The target is a DUF3263 domain-containing protein from Nocardiaceae, possibly a single domain of it, and the binder is an 80-residue minibinder.

Target sequence: MDRETDIIDFARRWRHWGGGSESDIFVEFGLTSREYFERLEALVNRGALANQPVEIRQEIRDICRARLASAHRRTTMIDGACARDHAG

Starting binder: SHTFTARRLAPDRAVVTDEDGNSAVLTFDPARLGEEIDPVTLGRLGVDAKLYRLEGRLYLALKVRDPDEDHPEAVEVPVQ

Predicted structure:
């Protein structure tokens, strides 16, 4: 099974559970959560789940958006904390 | 890996069985699927569970904890 099929299969199985934890994603793929969901969103957008029920495709797309938004907030918070500590 | 089977007993009841023969009888509201099954009902199966319907068929979504390896597993089982 190719890498893209594995990414989609993992997303389908974990869709009921928030899309999978950062540690599970790293163990399975060697990717950060951000890298995984960026690849997954790209796959969905190019029609890789076109033969799936629309509910599953939309659910996975919504998960990608939520997880990527969370990763962005985490990065912004870390950068802000680091800048404050250094300025002190 | 973990293997489960599930069988419908009644419109509001199903049984899930693990590979060692442990089982739990699930009671649910067919009109309110998608909610997490009460952990007390699940007993010693070591799972979190939800029932859902896809394309008219009933499925059980399971999240399996493996405390010895700290690597939970997600599986989907048709309810036969």
């Amino acid at each position: 099974m190719d890498r893209e099929t594995d990414i989609i299969d993992f997303a389908r199985r974990w869709r009921h559970w928030g899309g999978g934890s950062e540690s599970d994603i790293f163990v399975e793929f060697g990717l950060t959560s951000r890298e995984y969901f960026e690849r997954l969103e790209a796959l969905v957008n190019r029609g890789a789940l076109a033969n799936q029920p629309v509910e599953i495709r939309q659910e996975i797309r919504d998960i990608c958006r939520a997880r990527l938004a969370s990763a962005h907030r985490r990065t912004t918070m870390i950068d802000g904390a680091c800048a404050r500590d250094h300025a002190g | 890996s973990h293997t489960f089977t599930a069988r419908r007993l009644a419109p509001d009841r199903a049984v899930v069985t693990d590979e060692d023969g442990n089982s739990a009888v699930l009671t649910f509201d067919p009109a309110r699927l998608g909610e997490e099954i009460d952990p007390v009902t699940l007993g010693r199966l070591g799972v979190d569970a939800k029932l859902y319907r896809l394309e008219g068929r009933l499925y059980l979504a399971l999240k399996v904890r493996d405390p010895d390896e700290d690597h939970p597993e997600a599986v989907e089982v048709p309810v036969q």

The site centres on the target's helical R12, R13, W14 and R15 and the loop residues H16 and W17, with D24, V27, P53 and I56 around them. The starting binder meets it with strands 5 to 7 and nearby loops. Nothing here is measured in a lab: the structures are computed, and each effect is judged from the predicted interface. Every trial is compared with the baseline, the best design up to that point.

## Trial 1: D48L and A74E

Engineered into the baseline, D48L and A74E are predicted to loosen binding greatly. In the baseline, the binder's D48 (strand 5) rests against target W17, and its A74 (strand 7) against R13 and W14. The variant has no reliable pose. Glutamate may be too large for the alanine's place, or leucine may suit the edge of W17 less than aspartate does. Neither is kept.

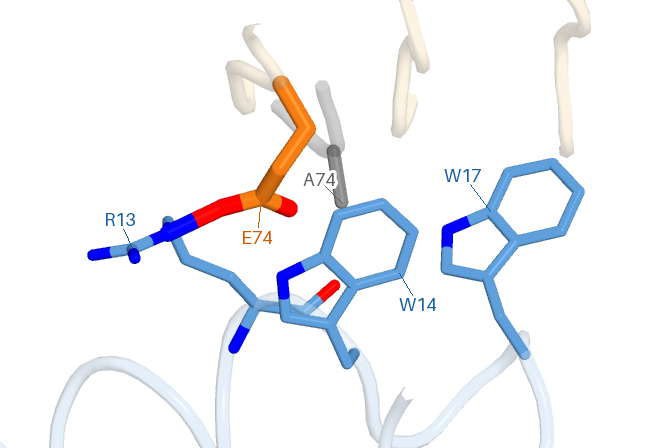
A74E beside target R13, W14 and W17, with the old side chain in gray, the new one in orange and the target's residues in blue. These views use one predicted model apiece and draw its polar contacts as dashes; some don't hold up in repeat predictions, and the text doesn't count them.

## Trial 2: E69K and P72N

Carrying E69K and P72N, the binder is predicted to interact more strongly than the baseline does. Both lie in a loop, where position 69 makes no lasting target contact before or after. P72 lies against target W14 and D24, while N72 keeps the W14 contact and hydrogen-bonds to D24 through its backbone. Proline lacks a backbone NH, so supplying one plausibly helps, though E69K may contribute. Both enter the baseline.

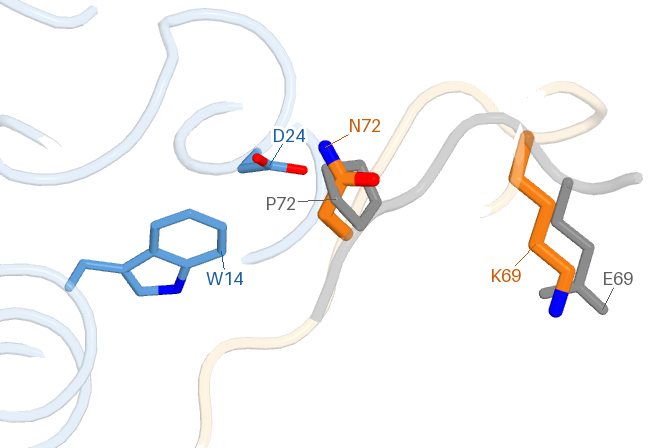
P72N and E69K, with target W14 and D24.

## Trial 3: Y52L and L54V

The Y52L and L54V changes seem to hurt predicted binding badly. On strand 5 of the baseline, Y52 lies against target H16 and L54 against I56. With both shortened, the binder finds no dependable placement. Losing an aromatic partner for the histidine ring is a possible cause. The pair is dropped.

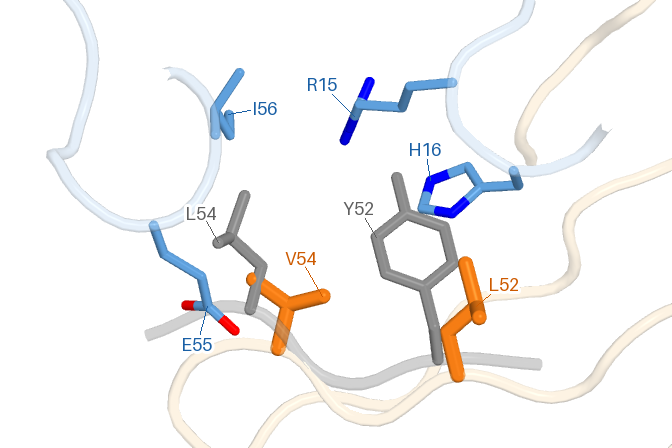
L54V and Y52L, with target R15, H16, E55 and I56.

## Trial 4: K63L and A74L

When it comes to K63L and A74L, predicted binding gets much worse. The binder's K63 (strand 6) normally touches both target tryptophans, W14 and W17, and A74 now hydrogen-bonds to R13 through its backbone as well as touching R13 and W14. No trustworthy pose remains. Leucine lacks lysine's reach and charge and is much bulkier than alanine, so either substitution could spoil the fit. The baseline stands.

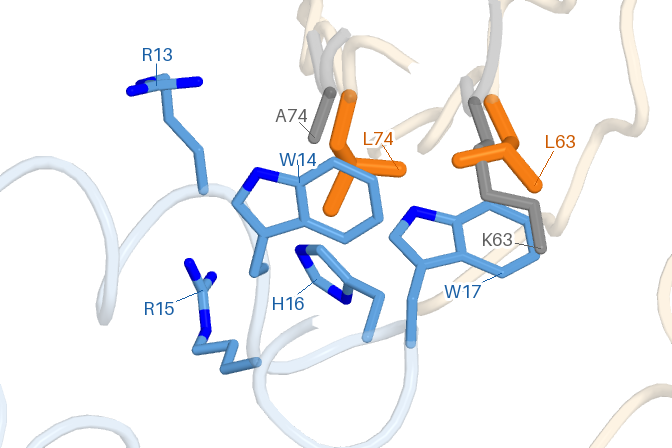
A74L and K63L laid onto the earlier design's pose, with target R13 through W17.

## Trial 5: K50I and K63E

For K50I with K63E, the affinity prediction is a steep decline from the baseline. The binder's K50 (strand 5) hydrogen-bonds to the backbone of target H16 and, like K63, lies against W17. The variant cannot be placed with confidence. Isoleucine cannot make that side-chain bond, and glutamate puts a negative charge beside tryptophan rings, whose faces generally favor cations. Both are discarded.

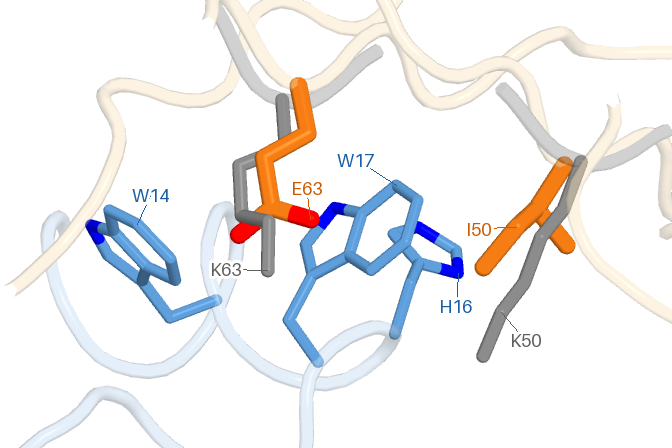
K50I and K63E laid onto the earlier design's pose, with target W14, H16 and W17.

## Trial 6: E36Q and K50Y

E36Q and K50Y, compared with the baseline, produce far looser predicted binding. The binder's loop residue E36 and its K50 both flank target W17, and the variant has no settled pose. Glutamine keeps the shape of glutamate, whereas a rigid tyrosine is unlikely to reproduce lysine's bond to the H16 backbone. That makes K50Y the likelier cause, although the lost charge at 36 could matter. Neither goes forward.

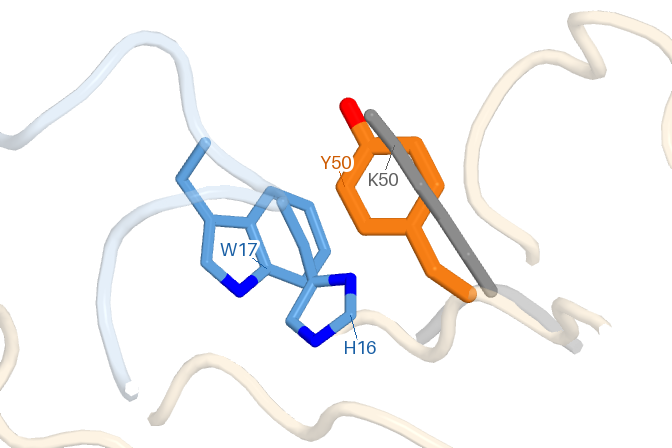
K50Y laid onto the earlier design's pose, with target H16 and W17.

## Trial 7: Y52W and D70E

Built into the baseline, Y52W and D70E are expected to weaken binding sharply. The binder adopts a different pose. Position 52 leaves target H16, and the tryptophan instead hydrogen-bonds to the backbone of F26 and V27 and lies against F26, E28, F29 and G30. In the binder's loop, D70 loses its backbone bond to target S23, and E70 only grazes W17. The larger ring may not fit beside H16, and its new contacts come in a much less favored arrangement. The baseline is unchanged.

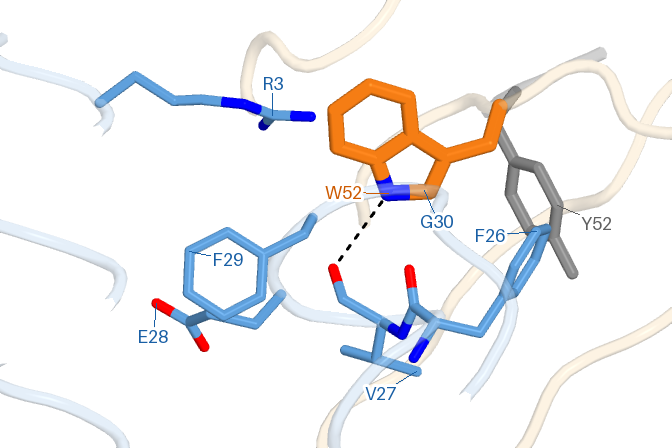
Y52W with the old binder laid onto the new pose, showing target R3 and F26 through G30.

## Trial 8: R53E and A74P

With R53E and A74P, the modelled interaction is far weaker than the baseline's. The binder's R53 (strand 5) has no stable target contact, while A74 bonds to target R13 through its backbone. The variant yields no credible pose. Proline removes the backbone NH and tends to distort strands, which could explain this, though the charge reversal is not tested alone. Both are set aside.

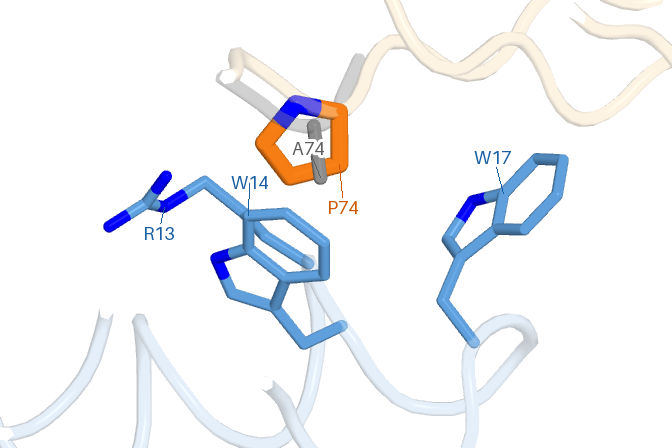
A74P, with target R13, W14 and W17.

## Trial 9: D48A and A74M

The D48A and A74M substitutions appear to do serious harm to predicted binding. A48 still touches target W17. M74 keeps the contacts with R13 and W14 and reaches W17, but loses the backbone bond to R13. Elsewhere, binder E55 comes away from target P53, and binder H71 from target D24. The longer side chain may push the partners out of register, although D48A could share the blame. Neither is retained.

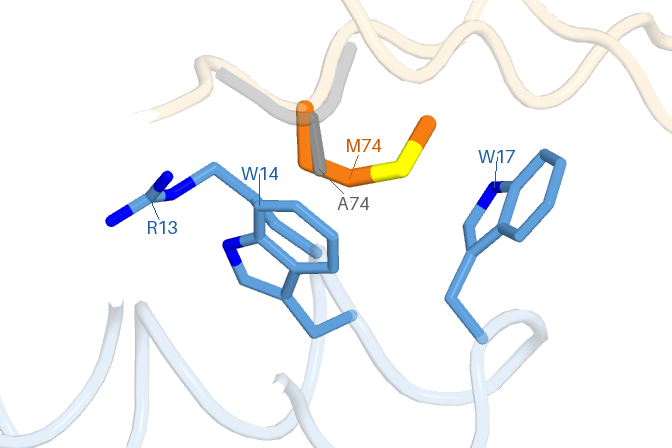
A74M, with target R13, W14 and W17.

## Trial 10: A61D and E76H

As for A61D and E76H, predicted binding gets considerably worse. In the baseline, A61 (strand 6) sits against target H16, while E76 (strand 7) touches and hydrogen-bonds to H16 and forms a salt bridge with R15. No reliable pose survives. Histidine cannot supply the negative charge for that bridge, and aspartate may crowd H16. The pair is rejected.

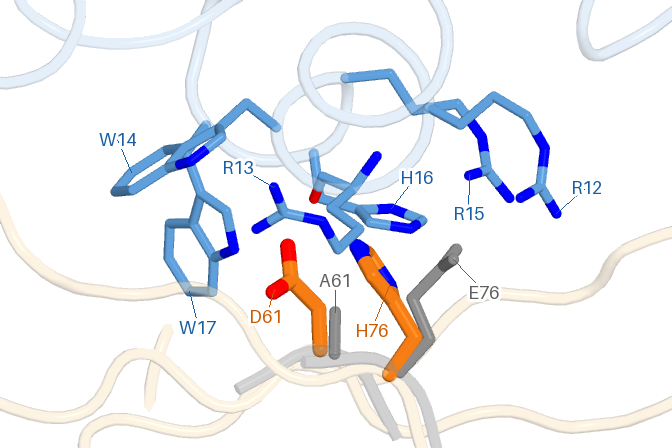
E76H and A61D laid onto the earlier design's pose, with target R12 through W17.

## Trial 11: K50M and K63R

The affinity forecast for K50M with K63R is a large drop from the baseline. The lysines' contacts with target W14, H16 and W17 give way to an uncertain pose, even though both substitutions are conservative. Methionine is about as long as lysine but cannot donate the bond to the H16 backbone, and arginine keeps the charge in a broader head. Chain length at 50 and charge at 63 together appear insufficient. The lysines stay.

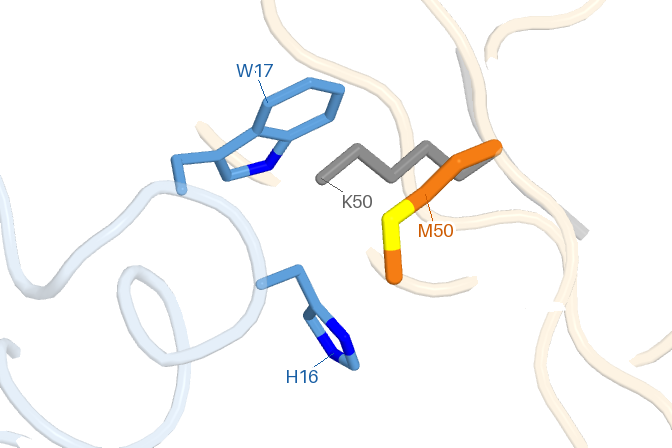
K50M laid onto the earlier design's pose, with target H16 and W17.

## Trial 12: A74F and E76L

Set against the baseline, A74F and E76L give much looser computed binding. These strand 7 positions normally engage target R13 through H16, and the variant has no convincing placement. Phenylalanine probably overfills the space by R13 and W14, while leucine can form neither the salt bridge to R15 nor the hydrogen bond to H16. Both are dropped.

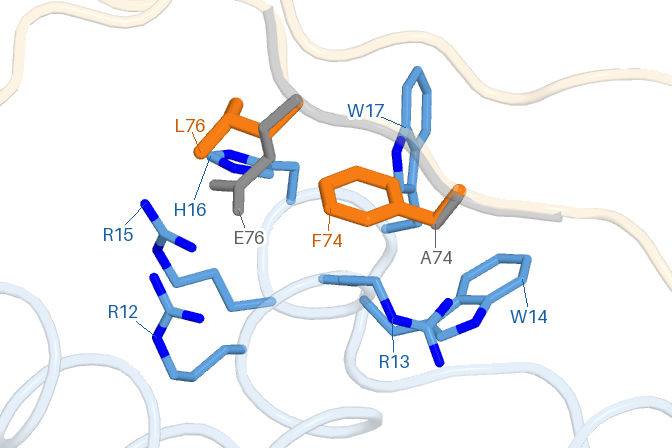
A74F and E76L laid onto the earlier design's pose, with target R12 through W17.

## Trial 13: T3R and L51F

Introduced into the baseline, T3R and L51F are predicted to tighten binding. Neither binder position, 3 in a loop or 51 on strand 5, holds a consistent target contact before or after, so the contacts do not explain the gain. Position 51 lies between K50 and Y52 and might steady their strand, but that is conjecture. Both join the baseline.

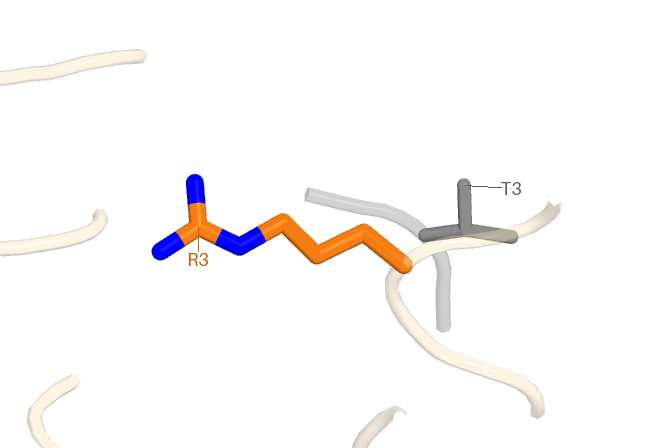
T3R, with no target residue close enough to be drawn.

## Trial 14: L54S and D70N

Carrying L54S and D70N, the binder forms a stronger predicted interaction than the baseline. Its L54 by now lies against target P53, E55 and I56, whereas S54 only brushes I56. Position 70 skims target V27 as either residue. The contacts do not account for the gain, but they suggest that a large hydrophobic residue at 54 is dispensable, pointing to Y52L as the likelier problem in trial 3. Both substitutions are carried forward.

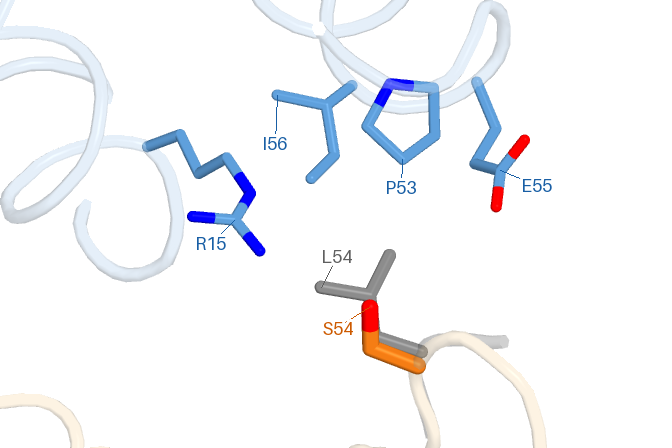
L54S, with target R15, P53, E55 and I56.

## Trial 15: Y52N and K63M

The Y52N and K63M changes seem to hurt predicted binding severely. The baseline has Y52 against target H16 and K63 against W14 and W17, but the variant has no dependable pose. Asparagine gives up the aromatic ring and methionine the positive charge. Either loss could be responsible, and both echo earlier trials at these positions. Neither is adopted.

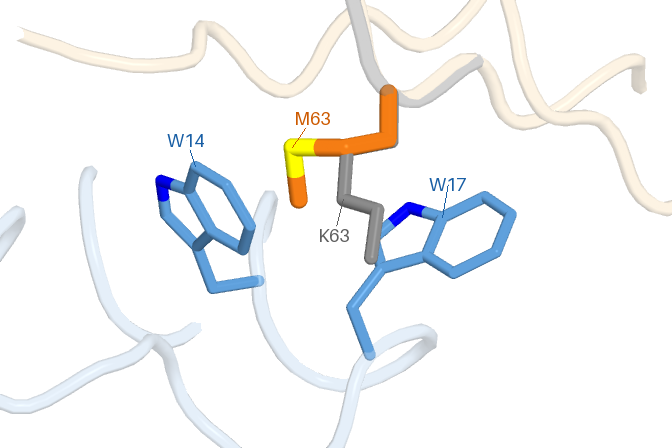
K63M laid onto the earlier design's pose, with target W14 and W17.

## Trial 16: L62F and E76Q

When it comes to L62F and E76Q, predicted binding gets worse. On strand 6, F62 gains a backbone hydrogen bond to target W17, which L62 only grazes. E76, however, now forms salt bridges with both R12 and R15 and hydrogen-bonds to H16. Q76 loses all of these, instead bonding to the R13 backbone and resting against R13 and H16. Binder K50 also stops packing against H16. Because glutamine nearly matches glutamate in shape, the missing charge is the probable cause. The baseline holds.

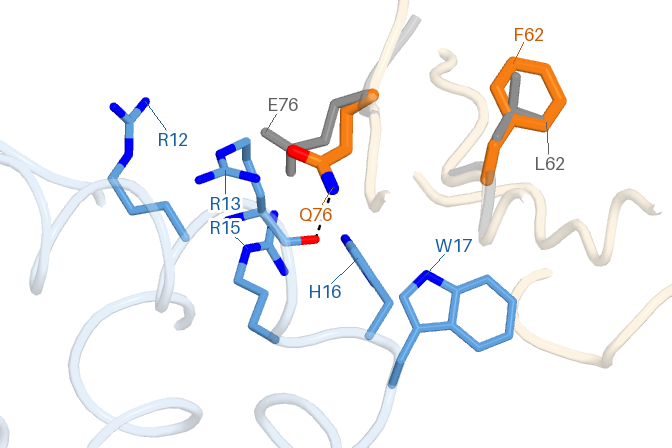
E76Q and L62F, with target R12, R13, R15, H16 and W17.

## Trial 17: A74S and E76R

For A74S with E76R, predicted affinity falls far below the baseline. S74 hydrogen-bonds to the backbone of target R13 and still touches W14, but no longer packs against R13. R76 keeps no steady target contact, and binder E55 loses target P53. A positive charge facing R12 and R15 is probably repelled, so serine may not be at fault. Neither is kept.

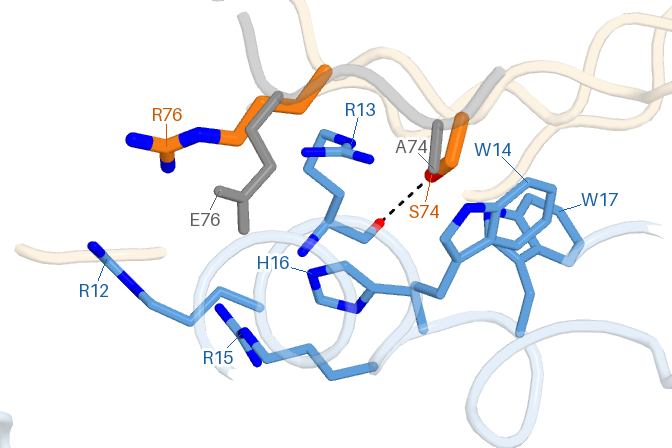
A74S and E76R, with target R12 through W17.

## The resulting design

The best design is the one from trial 14, carrying T3R, L51F, L54S, E69K, D70N and P72N. Its modelled interface is confident, and its predicted binding is far better than the start's.

Final binder: SHRFTARRLAPDRAVVTDEDGNSAVLTFDPARLGEEIDPVTLGRLGVDAKFYRSEGRLYLALKVRDPDKNHNEAVEVPVQ

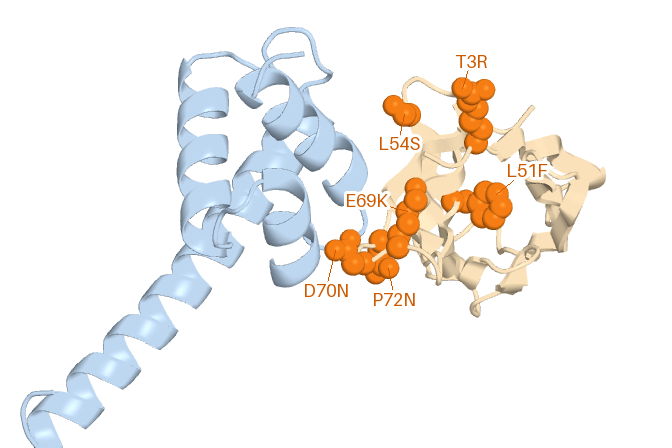
The whole final complex, with the target in pale blue, the binder in pale orange and the side chains that differ from the start as orange spheres.

## What the target wants

The predictions favor a binder that surrounds the target's R12 to W17 stretch. They favor glutamate at binder position 76, pairing with target R12, R15 and H16, and lysines at 50 and 63, the first bonding to the H16 backbone and both lying against W17. Target H16 appears to suit tyrosine at 52 and a small residue at 61. Alanine at 74 lets the binder's backbone approach R13, and E36 and D48 complete the surroundings of W17.

The predicted gains come from outside that core. They include asparagine at 72, whose backbone bonds to target D24, a small polar residue at 54, and substitutions with little or no target contact.

The predictions argue against removing or reversing the charge at 76, putting bulk or proline at 74, and replacing K50, Y52 or K63 even with similar residues. Every substitution is tested in a pair, so these preferences are inferences, firmest where several different replacements point the same way.